# Design review: a minibinder against OLC1v1023751C1

The target is OLC1v1023751C1, and each variant below is built on the best design before it, the current lead.

Target sequence: MEYKRGDRVEVIDSEEGFEGSYYGAVIVTKLNGDEYIVTYDTLLKEDLSGPLREVVEADNLRPKPPPPEGDQPTRYRLYQSVDVFHNDGWWVGRIIGKIGSVYNVFFDSTQEELPYGVEALRIHQDWVDGTWVTPAVKKLEIKS

Starting binder sequence: MSEERIRELAERMLGLEKAFERGLRRSGLPPAEELSLEEQAEAYGRIFPMFAQYSVEELVEVIREAARRR

A model of the two together, with the target as the first chain:
């Protein structure tokens, strides 16, 4: 897939510690090869002069996920894969419970459970060979 | 917070040192060695969801333990 200037994308962060995170950005331009310059929505340059810009390989980009049909969901199912908005990025987790209006979200990468309100959540979708795929609901896999 | 939990979190923090420095740069913050322990603790909670549930005081204890293990 080829991105164009102004396309809304997410940077897939694969560095240790950031696995399962997505950071919103906009395509500035394509470079030679499969690289692009992006401007991040919220991350900043070190000198605080403005939004961070980076050269990112196409393999570390995906389009911004489409919104779900209709409005954002008001409820999520047990074991549904979700993304949690934390500070500047989306982090993949899975619903493991709900108490009142607060969901308990489990993060496979850290094996931690954290509480989030519905406003911090979105349905998790994978970008696979040019197609959006919603993961099937399945039980947690506990890393031994 | 129990001693066992502090040790567990410190071990995770050691594994995140490079990621933490990257997170500081991307947040417009100085390197960890230029921050107070309290400032480092605050940054950990902002950068990584897993640390957001802990107080600054709790995370300072974890940072001190990580330093001992280093």
């Amino acid at each position: 897939m080829e991105y164009k200037r102004g396309d809304r994308v997410e940077v897939i962060d694969s560095e240790e510690g950031f696995e399962g995170s997505y950071y919103g950005a906009v395509i500035v331009t394509k470079l030679n090869g499969d690289e692009y310059i992006v401007t991040y929505d919220t991350l900043l340059k070190e000198d605080l002069s403005g939004p961070l810009r980076e050269v990112v390989e196409a393999d570390n980009l995906r389009p911004k996920p489409p919104p779900p049909e209709g409005d954002q969901p008001t409820r999520y199912r047990l074991y549904q894969s979700v993304d949690v908005f934390h500070n500047d990025g989306w982090w993949v987790g899975r619903i493991i419970g709900k108490i009142g209006s607060v969901y308990n979200v489990f993060f496979d990468s850290t094996q931690e459970e954290l509480p989030y309100g519905v406003e911090a959540l979105r349905i998790h979708q994978d970008w696979v060979d040019g197609t959006w795929v919603t993961p099937a609901v399945k039980k947690l896999e506990i890393k031994s | 917070m129990s001693e066992e939990r502090i040790r567990e979190l410190a071990e995770r923090m050691l594994g995140l040192e490079k990621a933490f420095e990257r997170g500081l740069r991307r947040s417009g913050l100085p390197p960890a060695e230029e921050l107070s322990l309290e400032e480092q603790a605050e940054a950990y909670g902002r950068i990584f969801p897993m640390f957001a549930q802990y107080s600054v005081e709790e995370l300072v204890e974890v940072i001190r333990e990580a330093a001992r293990r280093r």

Every structure here is a computed model, and whether an edit strengthens, weakens or preserves binding is likewise a computed judgment, not a measurement.

## 1. F48Y

In terms of binding the target, F48Y presumably makes the binder inferior to the current lead. Binder residue Phe48 sits in the loop after helix 2, where its ring rests against the target's Phe18. With Tyr48 the model no longer places the interface reliably, so there are no new contacts to read. Tyrosine keeps the ring but adds a polar hydroxyl, which may suit a greasy contact less well. Phe48 stays.

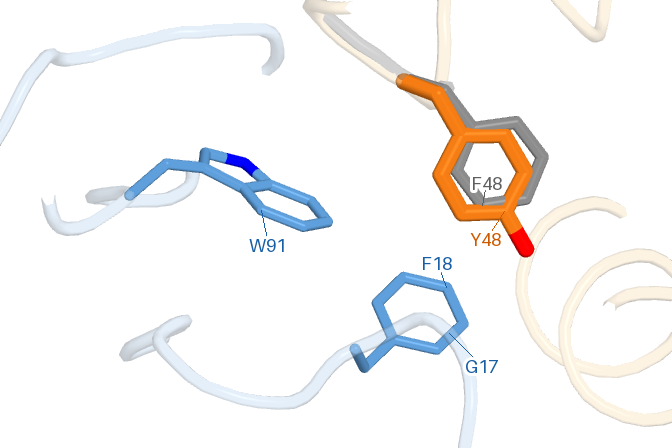
F48Y near the target's Gly17, Phe18 and Trp91, with the old side chain in gray, the new one in orange and the target's residues in blue. In every panel, a dashed line is a polar contact in that particular model; a bond that most other predictions lack is treated as absent in the text.

## 2. G23S

For binding to the target, G23S is predicted to be strongly detrimental. Gly23 lies on helix 1 of the binder and makes only slight contact with the target's Phe18. Once serine replaces it, the modelled complex becomes too uncertain to assign contacts. Serine is small, but it is still larger and more polar than glycine, and there may be little room for it here. The lead keeps Gly23.

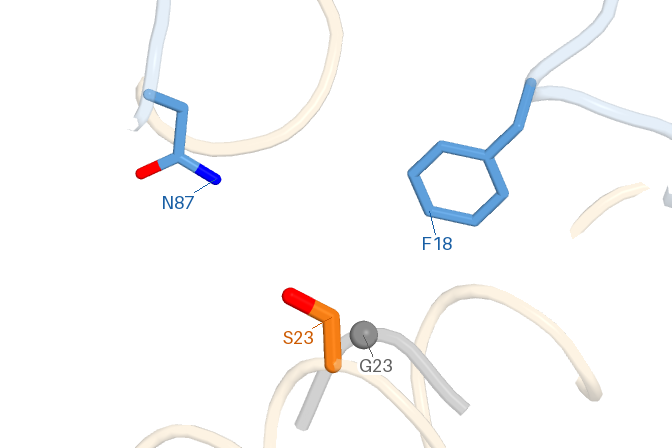
G23S near the target's Phe18 and Asn87.

## 3. G28Y and R46Y

Looked at G28Y together with R46Y today. Predicted call: sharply reduces binding. Gly28, in the loop after helix 1, lightly touches the target's Lys45, Glu46 and Leu48. Arg46, on helix 2, uses its backbone to hydrogen-bond the target's Asn87. Neither new tyrosine has a dependable modelled position. Replacing glycine with a large aromatic residue is a plausible source of trouble, but this variant alone can't say which edit does the harm. Neither is kept.

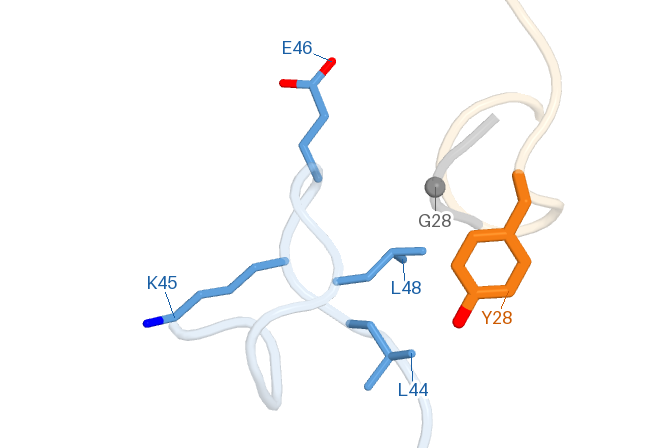
G28Y near the target's Leu44, Lys45, Glu46 and Leu48.

## 4. L9E

The L9E variant is built from the current lead, which is still the starting design. Toward the target, it is predicted to be much the weaker binder. Leu9 is on helix 1 but has no consistent contact with the target, and the model gives Glu9 no trustworthy placement either. The contacts therefore don't explain the loss. One possibility is that a charge in place of a greasy side chain disturbs the binder itself. Leu9 remains.

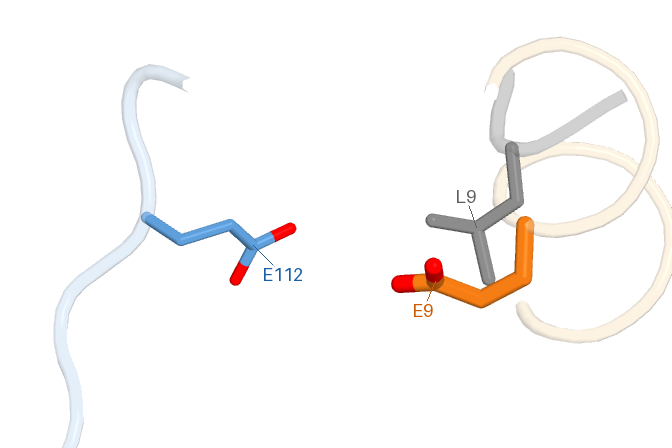
L9E near the target's Glu112.

## 5. M50L

The M50L variant has been scored against the current lead. Its predicted binding is judged worse. Met50 belongs to the loop after helix 2 and lies against the target's Thr110. The contacts of Leu50 can't be read with any confidence. Both side chains are hydrophobic and similar in size, so simple chemistry offers no clear reason for the drop. Methionine stays in place.

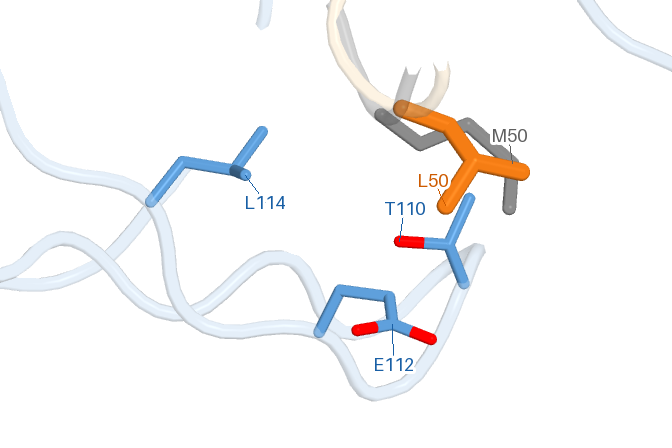
M50L near the target's Thr110, Glu112 and Leu114.

## 6. R26K

In terms of binding the target, R26K presumably makes the binder inferior to the current lead. Arg26, on helix 1, does several jobs at once: it forms a salt bridge with the target's Asp13, its side chain lies along Leu43 and Leu52, and its backbone hydrogen-bonds the backbone of Leu44. The model doesn't settle on a position for Lys26. Lysine keeps the positive charge, so charge alone is probably not enough at this position. Arg26 is retained.

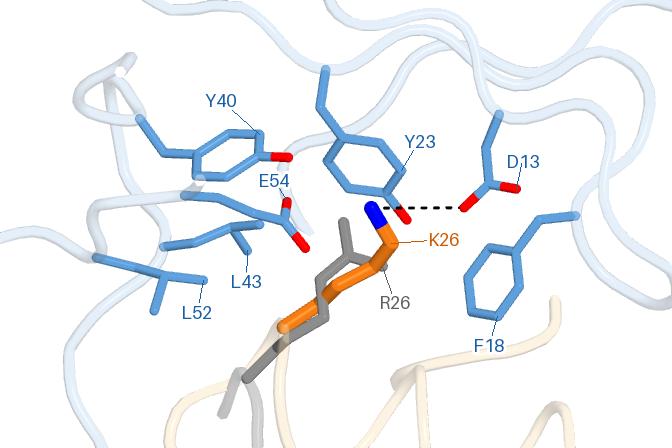
R26K near the target's Asp13, Phe18, Tyr23, Tyr40, Leu43, Leu52 and Glu54.

## 7. R26N

For binding to the target, R26N is predicted to be strongly detrimental. The starting contacts are those just described: Asp13, Leu43, Leu44 and Leu52 on the target. Asparagine is shorter and uncharged, so it can't form the salt bridge with Asp13, which may be why the predicted loss is larger than with lysine. Its own contacts are unresolved in the model. The lead still carries Arg26.

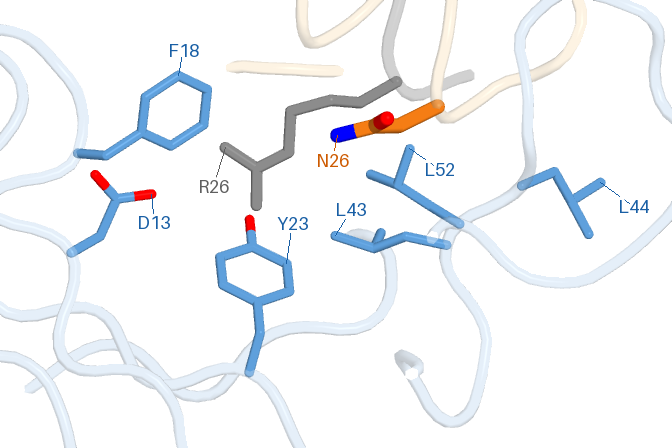
R26N near the target's Asp13, Phe18, Tyr23, Leu43, Leu44 and Leu52.

## 8. I47L

Looked at I47L today. Predicted call: does next to nothing to binding. Ile47, on helix 2, rests against the target's Phe18. Leu47 touches Phe18 only lightly and adds an equally light contact with Trp91. The two side chains are both greasy and equal in size, which fits the even result. With no predicted gain, the lead keeps isoleucine.

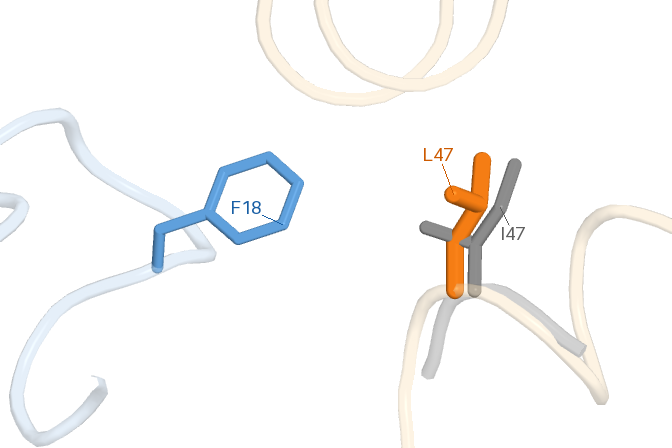
I47L near the target's Phe18.

## 9. R22L and M50L

The variant combining R22L and M50L is built from the current lead. Toward the target, it is predicted to be the weaker binder. Arg22, on helix 1, forms salt bridges with the target's Asp13 and Glu15, while Met50 lies against Thr110. Neither leucine can be placed reliably. Leucine has no charge to offer Asp13 and Glu15, a likely handicap, but M50L is also predicted to weaken binding by itself, so the share due to R22L stays open. Both original residues remain.

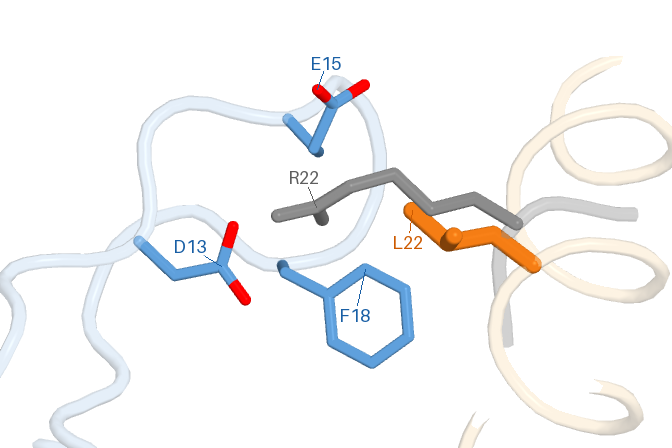
R22L near the target's Asp13, Glu15 and Phe18.

## 10. P49Y

The P49Y variant has been scored against the current lead. Its predicted binding is judged worse. Pro49, in the loop after helix 2, sits against the target's His86 and Trp91. The modelled pose of Tyr49 is too unsure to show whether it reaches either one. Tyrosine is much bulkier than proline, and this part of the interface may not have space for it. Pro49 stays.

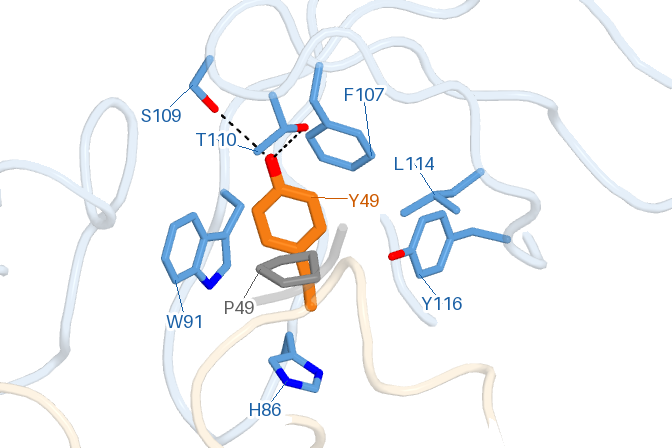
P49Y near the target's His86, Trp91, Phe107, Ser109, Thr110, Leu114 and Tyr116.

## 11. F48N

In terms of binding the target, F48N presumably makes the binder far inferior to the current lead. As before, Phe48 is the loop residue whose ring meets the target's Phe18. Asparagine is polar and has no ring, so it is a poor substitute for that greasy contact, and the model finds no dependable arrangement for it. Tyrosine, which keeps the ring, is predicted to cost less here. Phe48 is kept.

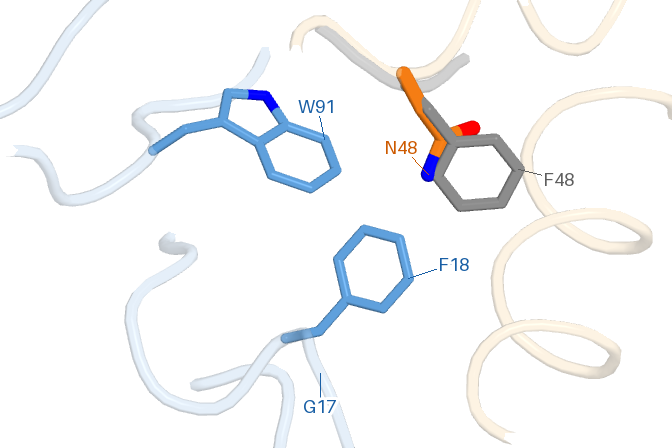
F48N near the target's Gly17, Phe18 and Trp91.

## 12. R22K

For binding to the target, R22K is predicted to be beneficial. Arg22 on helix 1 holds salt bridges with the target's Asp13 and Glu15 and lies against Glu15. Lys22 keeps both salt bridges and now rests against Phe18. Elsewhere, the hydrogen bond from the binder's Gln53 to Glu112 disappears. Keeping the positive charge while gaining the Phe18 contact may account for the improvement. This variant becomes the current lead, and Lys22 is carried forward.

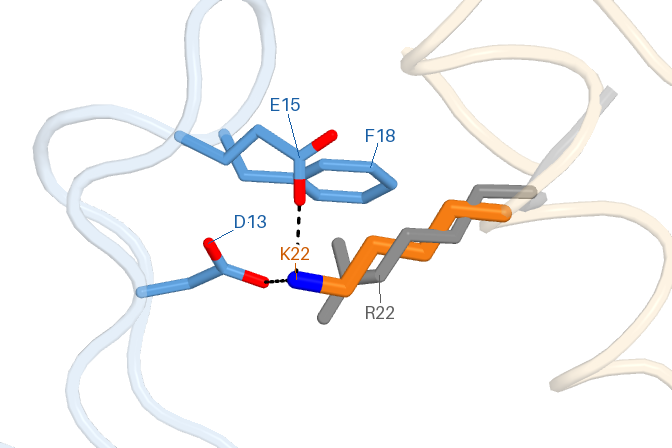
R22K near the target's Asp13, Glu15 and Phe18.

## 13. A19I and K22H

Looked at A19I together with K22H today. Predicted call: sharply reduces binding. Both positions are on helix 1. Ala19 sits against the target's Phe18, and Lys22 bridges Asp13 and Glu15 while also meeting Phe18. Neither replacement has a settled modelled pose. Histidine is a less dependable positive charge than lysine, and isoleucine is bulkier than alanine, so either could contribute; the pair can't be separated. Ala19 and Lys22 stay.

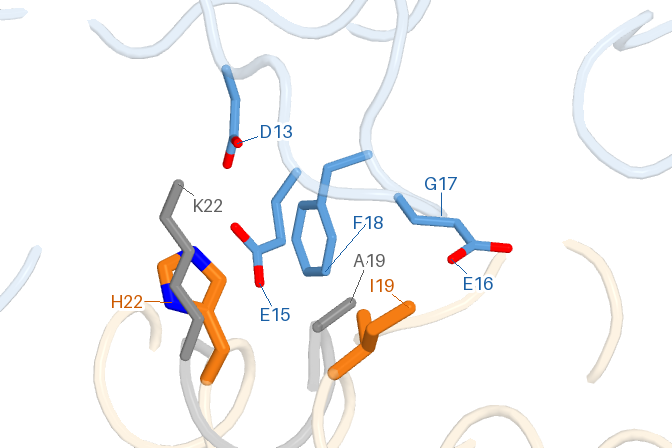
K22H and A19I near the target's Asp13, Glu15, Glu16, Gly17 and Phe18.

## 14. L16Q and G45F

The variant with L16Q and G45F is built from the current lead. Toward the target, it is predicted to be the weaker binder. Leu16, on helix 1, only grazes the target's Gly17, and Gln16 sits more firmly against it. Gly45, on helix 2, gives a backbone hydrogen bond to His86; Phe45 loses that bond and keeps only a faint contact. Gln53 regains its hydrogen bond to Glu112, but Lys22 loses its salt bridge with Glu15. The lost bonds may outweigh the gains, though the edits aren't tested apart. Neither is adopted.

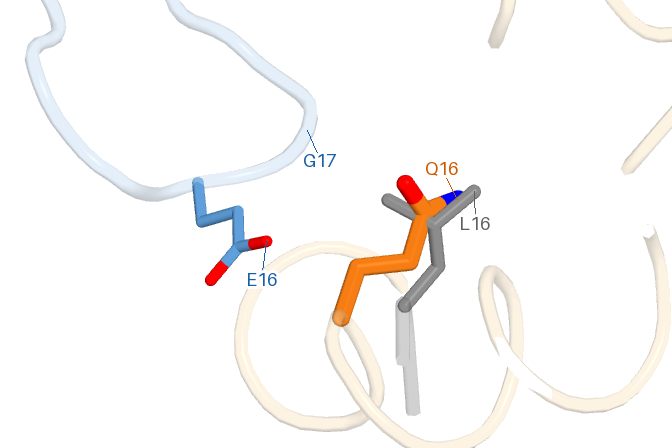
L16Q near the target's Glu16 and Gly17.

## 15. R46Y

The R46Y variant has been scored against the current lead. Its predicted binding is judged better. Arg46, on helix 2, makes backbone hydrogen bonds to the target's His86 and Asn87 and lies against Asn87. Tyr46 keeps all of this, and also contacts and hydrogen-bonds Asp88. Gln53 again hydrogen-bonds Glu112. Removing a positive charge does no predicted harm here, perhaps because tyrosine offers both a ring and a polar group. It also shifts suspicion for the earlier double variant toward G28Y, although that one carried Arg22. Tyr46 joins the lead.

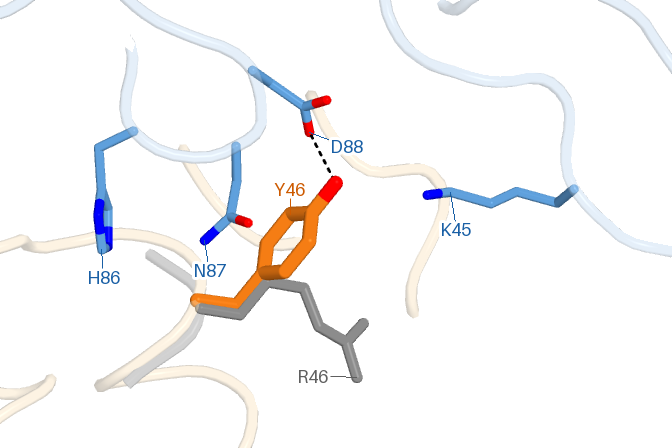
R46Y near the target's Lys45, His86, Asn87 and Asp88.

## 16. S27R

In terms of binding the target, S27R presumably makes the binder superior to the current lead. Ser27, near the end of helix 1, just brushes the target's Asp88. Arg27 forms a salt bridge with Asp88 and lies against both it and Leu43. Nearby, Arg25 now meets Glu46, and the backbone of Arg26 bonds to that of Leu44. Tyr46 gives up its contacts with Asp88. A positive charge facing an acidic residue is the likely benefit. Arg27 is carried forward.

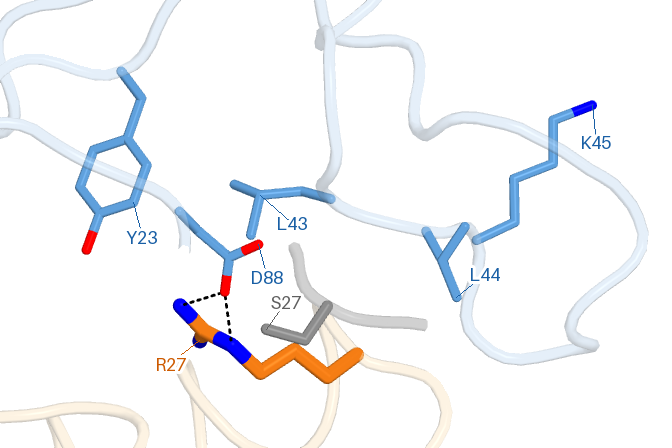
S27R near the target's Tyr23, Leu43, Leu44, Lys45 and Asp88.

## 17. G15R and G45A

For binding to the target, G15R with G45A is predicted to be beneficial. Gly15, on helix 1, has no lasting contact with the target, whereas Arg15 forms a salt bridge with the target's Glu16. On helix 2, Ala45 preserves the backbone hydrogen bond that Gly45 makes to His86. Arg27 no longer lies against Asp88. The new charge pair is a plausible source of the gain, but the two edits are never separated. Both enter the lead.

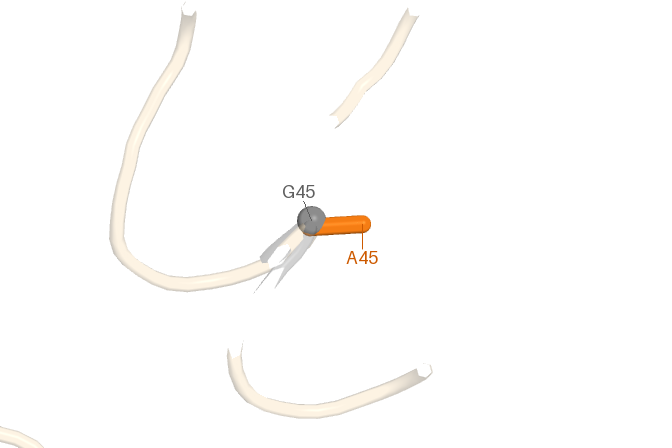
G45A, with no target residue close enough to be drawn.

## 18. L16F

Looked at L16F today. Predicted call: does next to nothing to binding. Leu16 on helix 1 rests against the target's Gly17, and Phe16 covers both Gly17 and Glu16. Around it, Arg15 also leans on Glu16, Lys18 meets Glu15, and Arg25 forms a salt bridge with Glu46. These extra contacts bring no predicted advantage, and the model doesn't show why. Leu16 stays.

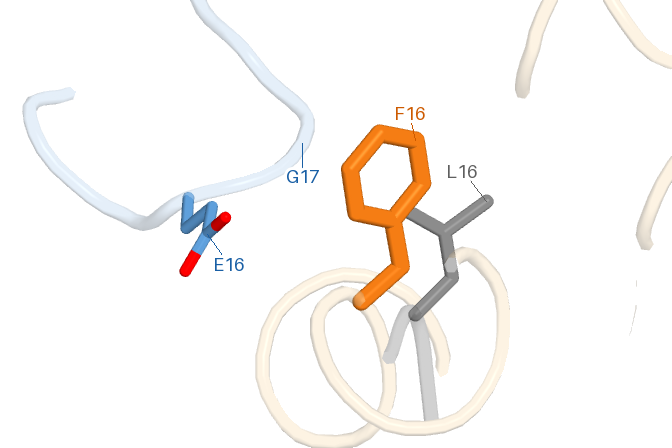
L16F near the target's Glu16 and Gly17.

## 19. L16E

The L16E variant is built from the current lead. Toward the target, it is predicted to be neither stronger nor weaker. In place of Leu16, the binder's new glutamate contacts the target's Gly17 and Glu16. The binder's Phe48 gains a contact with Trp91, while Arg12 loses its salt bridge with Glu112. Those changes may roughly cancel. The lead keeps Leu16.

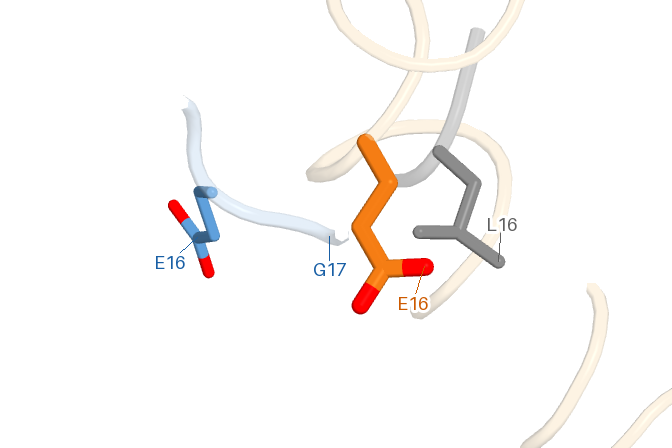
L16E near the target's Glu16 and Gly17.

## The final design

The best design is the variant that brought in G15R and G45A, which also carries R22K, R46Y and S27R. It is predicted to bind far better than the starting design, and its modelled interface is confident.

Final binder sequence: MSEERIRELAERMLRLEKAFEKGLRRRGLPPAEELSLEEQAEAYAYIFPMFAQYSVEELVEVIREAARRR

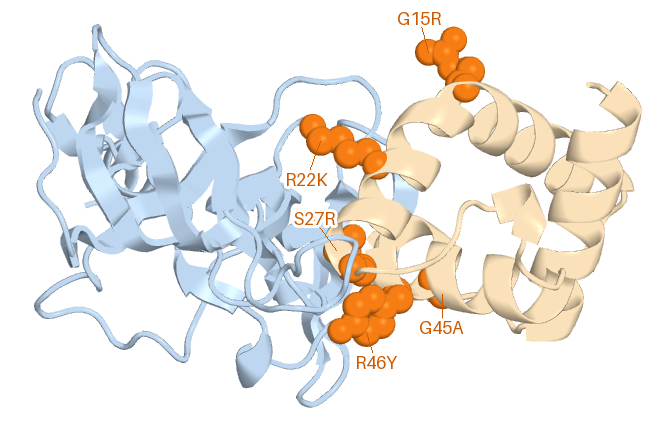
The whole final complex, with the target in pale blue, the binder in pale orange and the side chains that differ from the start as orange spheres.

## What this target wants from a binder

The predictions favor a helix 1 rich in positive charge, facing the target's acidic residues. In the final model, Arg5 and Arg12 pair with Glu112, Arg15 with Glu16, Lys22 with Asp13 and Glu15, Arg26 with Asp13 and Glu54, and Arg27 with Asp88. The type of positive residue matters: lysine is favored over arginine at 22, but arginine over lysine at 26. Arg5 and Arg12 are never varied, so their importance is inferred from contacts alone.

The loop after helix 2 supplies the greasy side. Phenylalanine is favored at 48, against Phe18, over both tyrosine and asparagine. Proline at 49 and methionine at 50 also outperform the replacements tried. At 47, isoleucine and leucine look interchangeable.

On helix 2, tyrosine is favored at 46. Position 45 seems best kept small, so that its backbone can reach His86, though both edits there came with others. Position 16 is forgiving: leucine, phenylalanine and glutamate are predicted to perform alike, and glutamine was tried only alongside G45F.

The predictions advise against adding even a small side chain at Gly23 or a charge at Leu9. Bulk at Gly28 and Ala19 also looks risky, with less certainty, because those edits were tested only in pairs.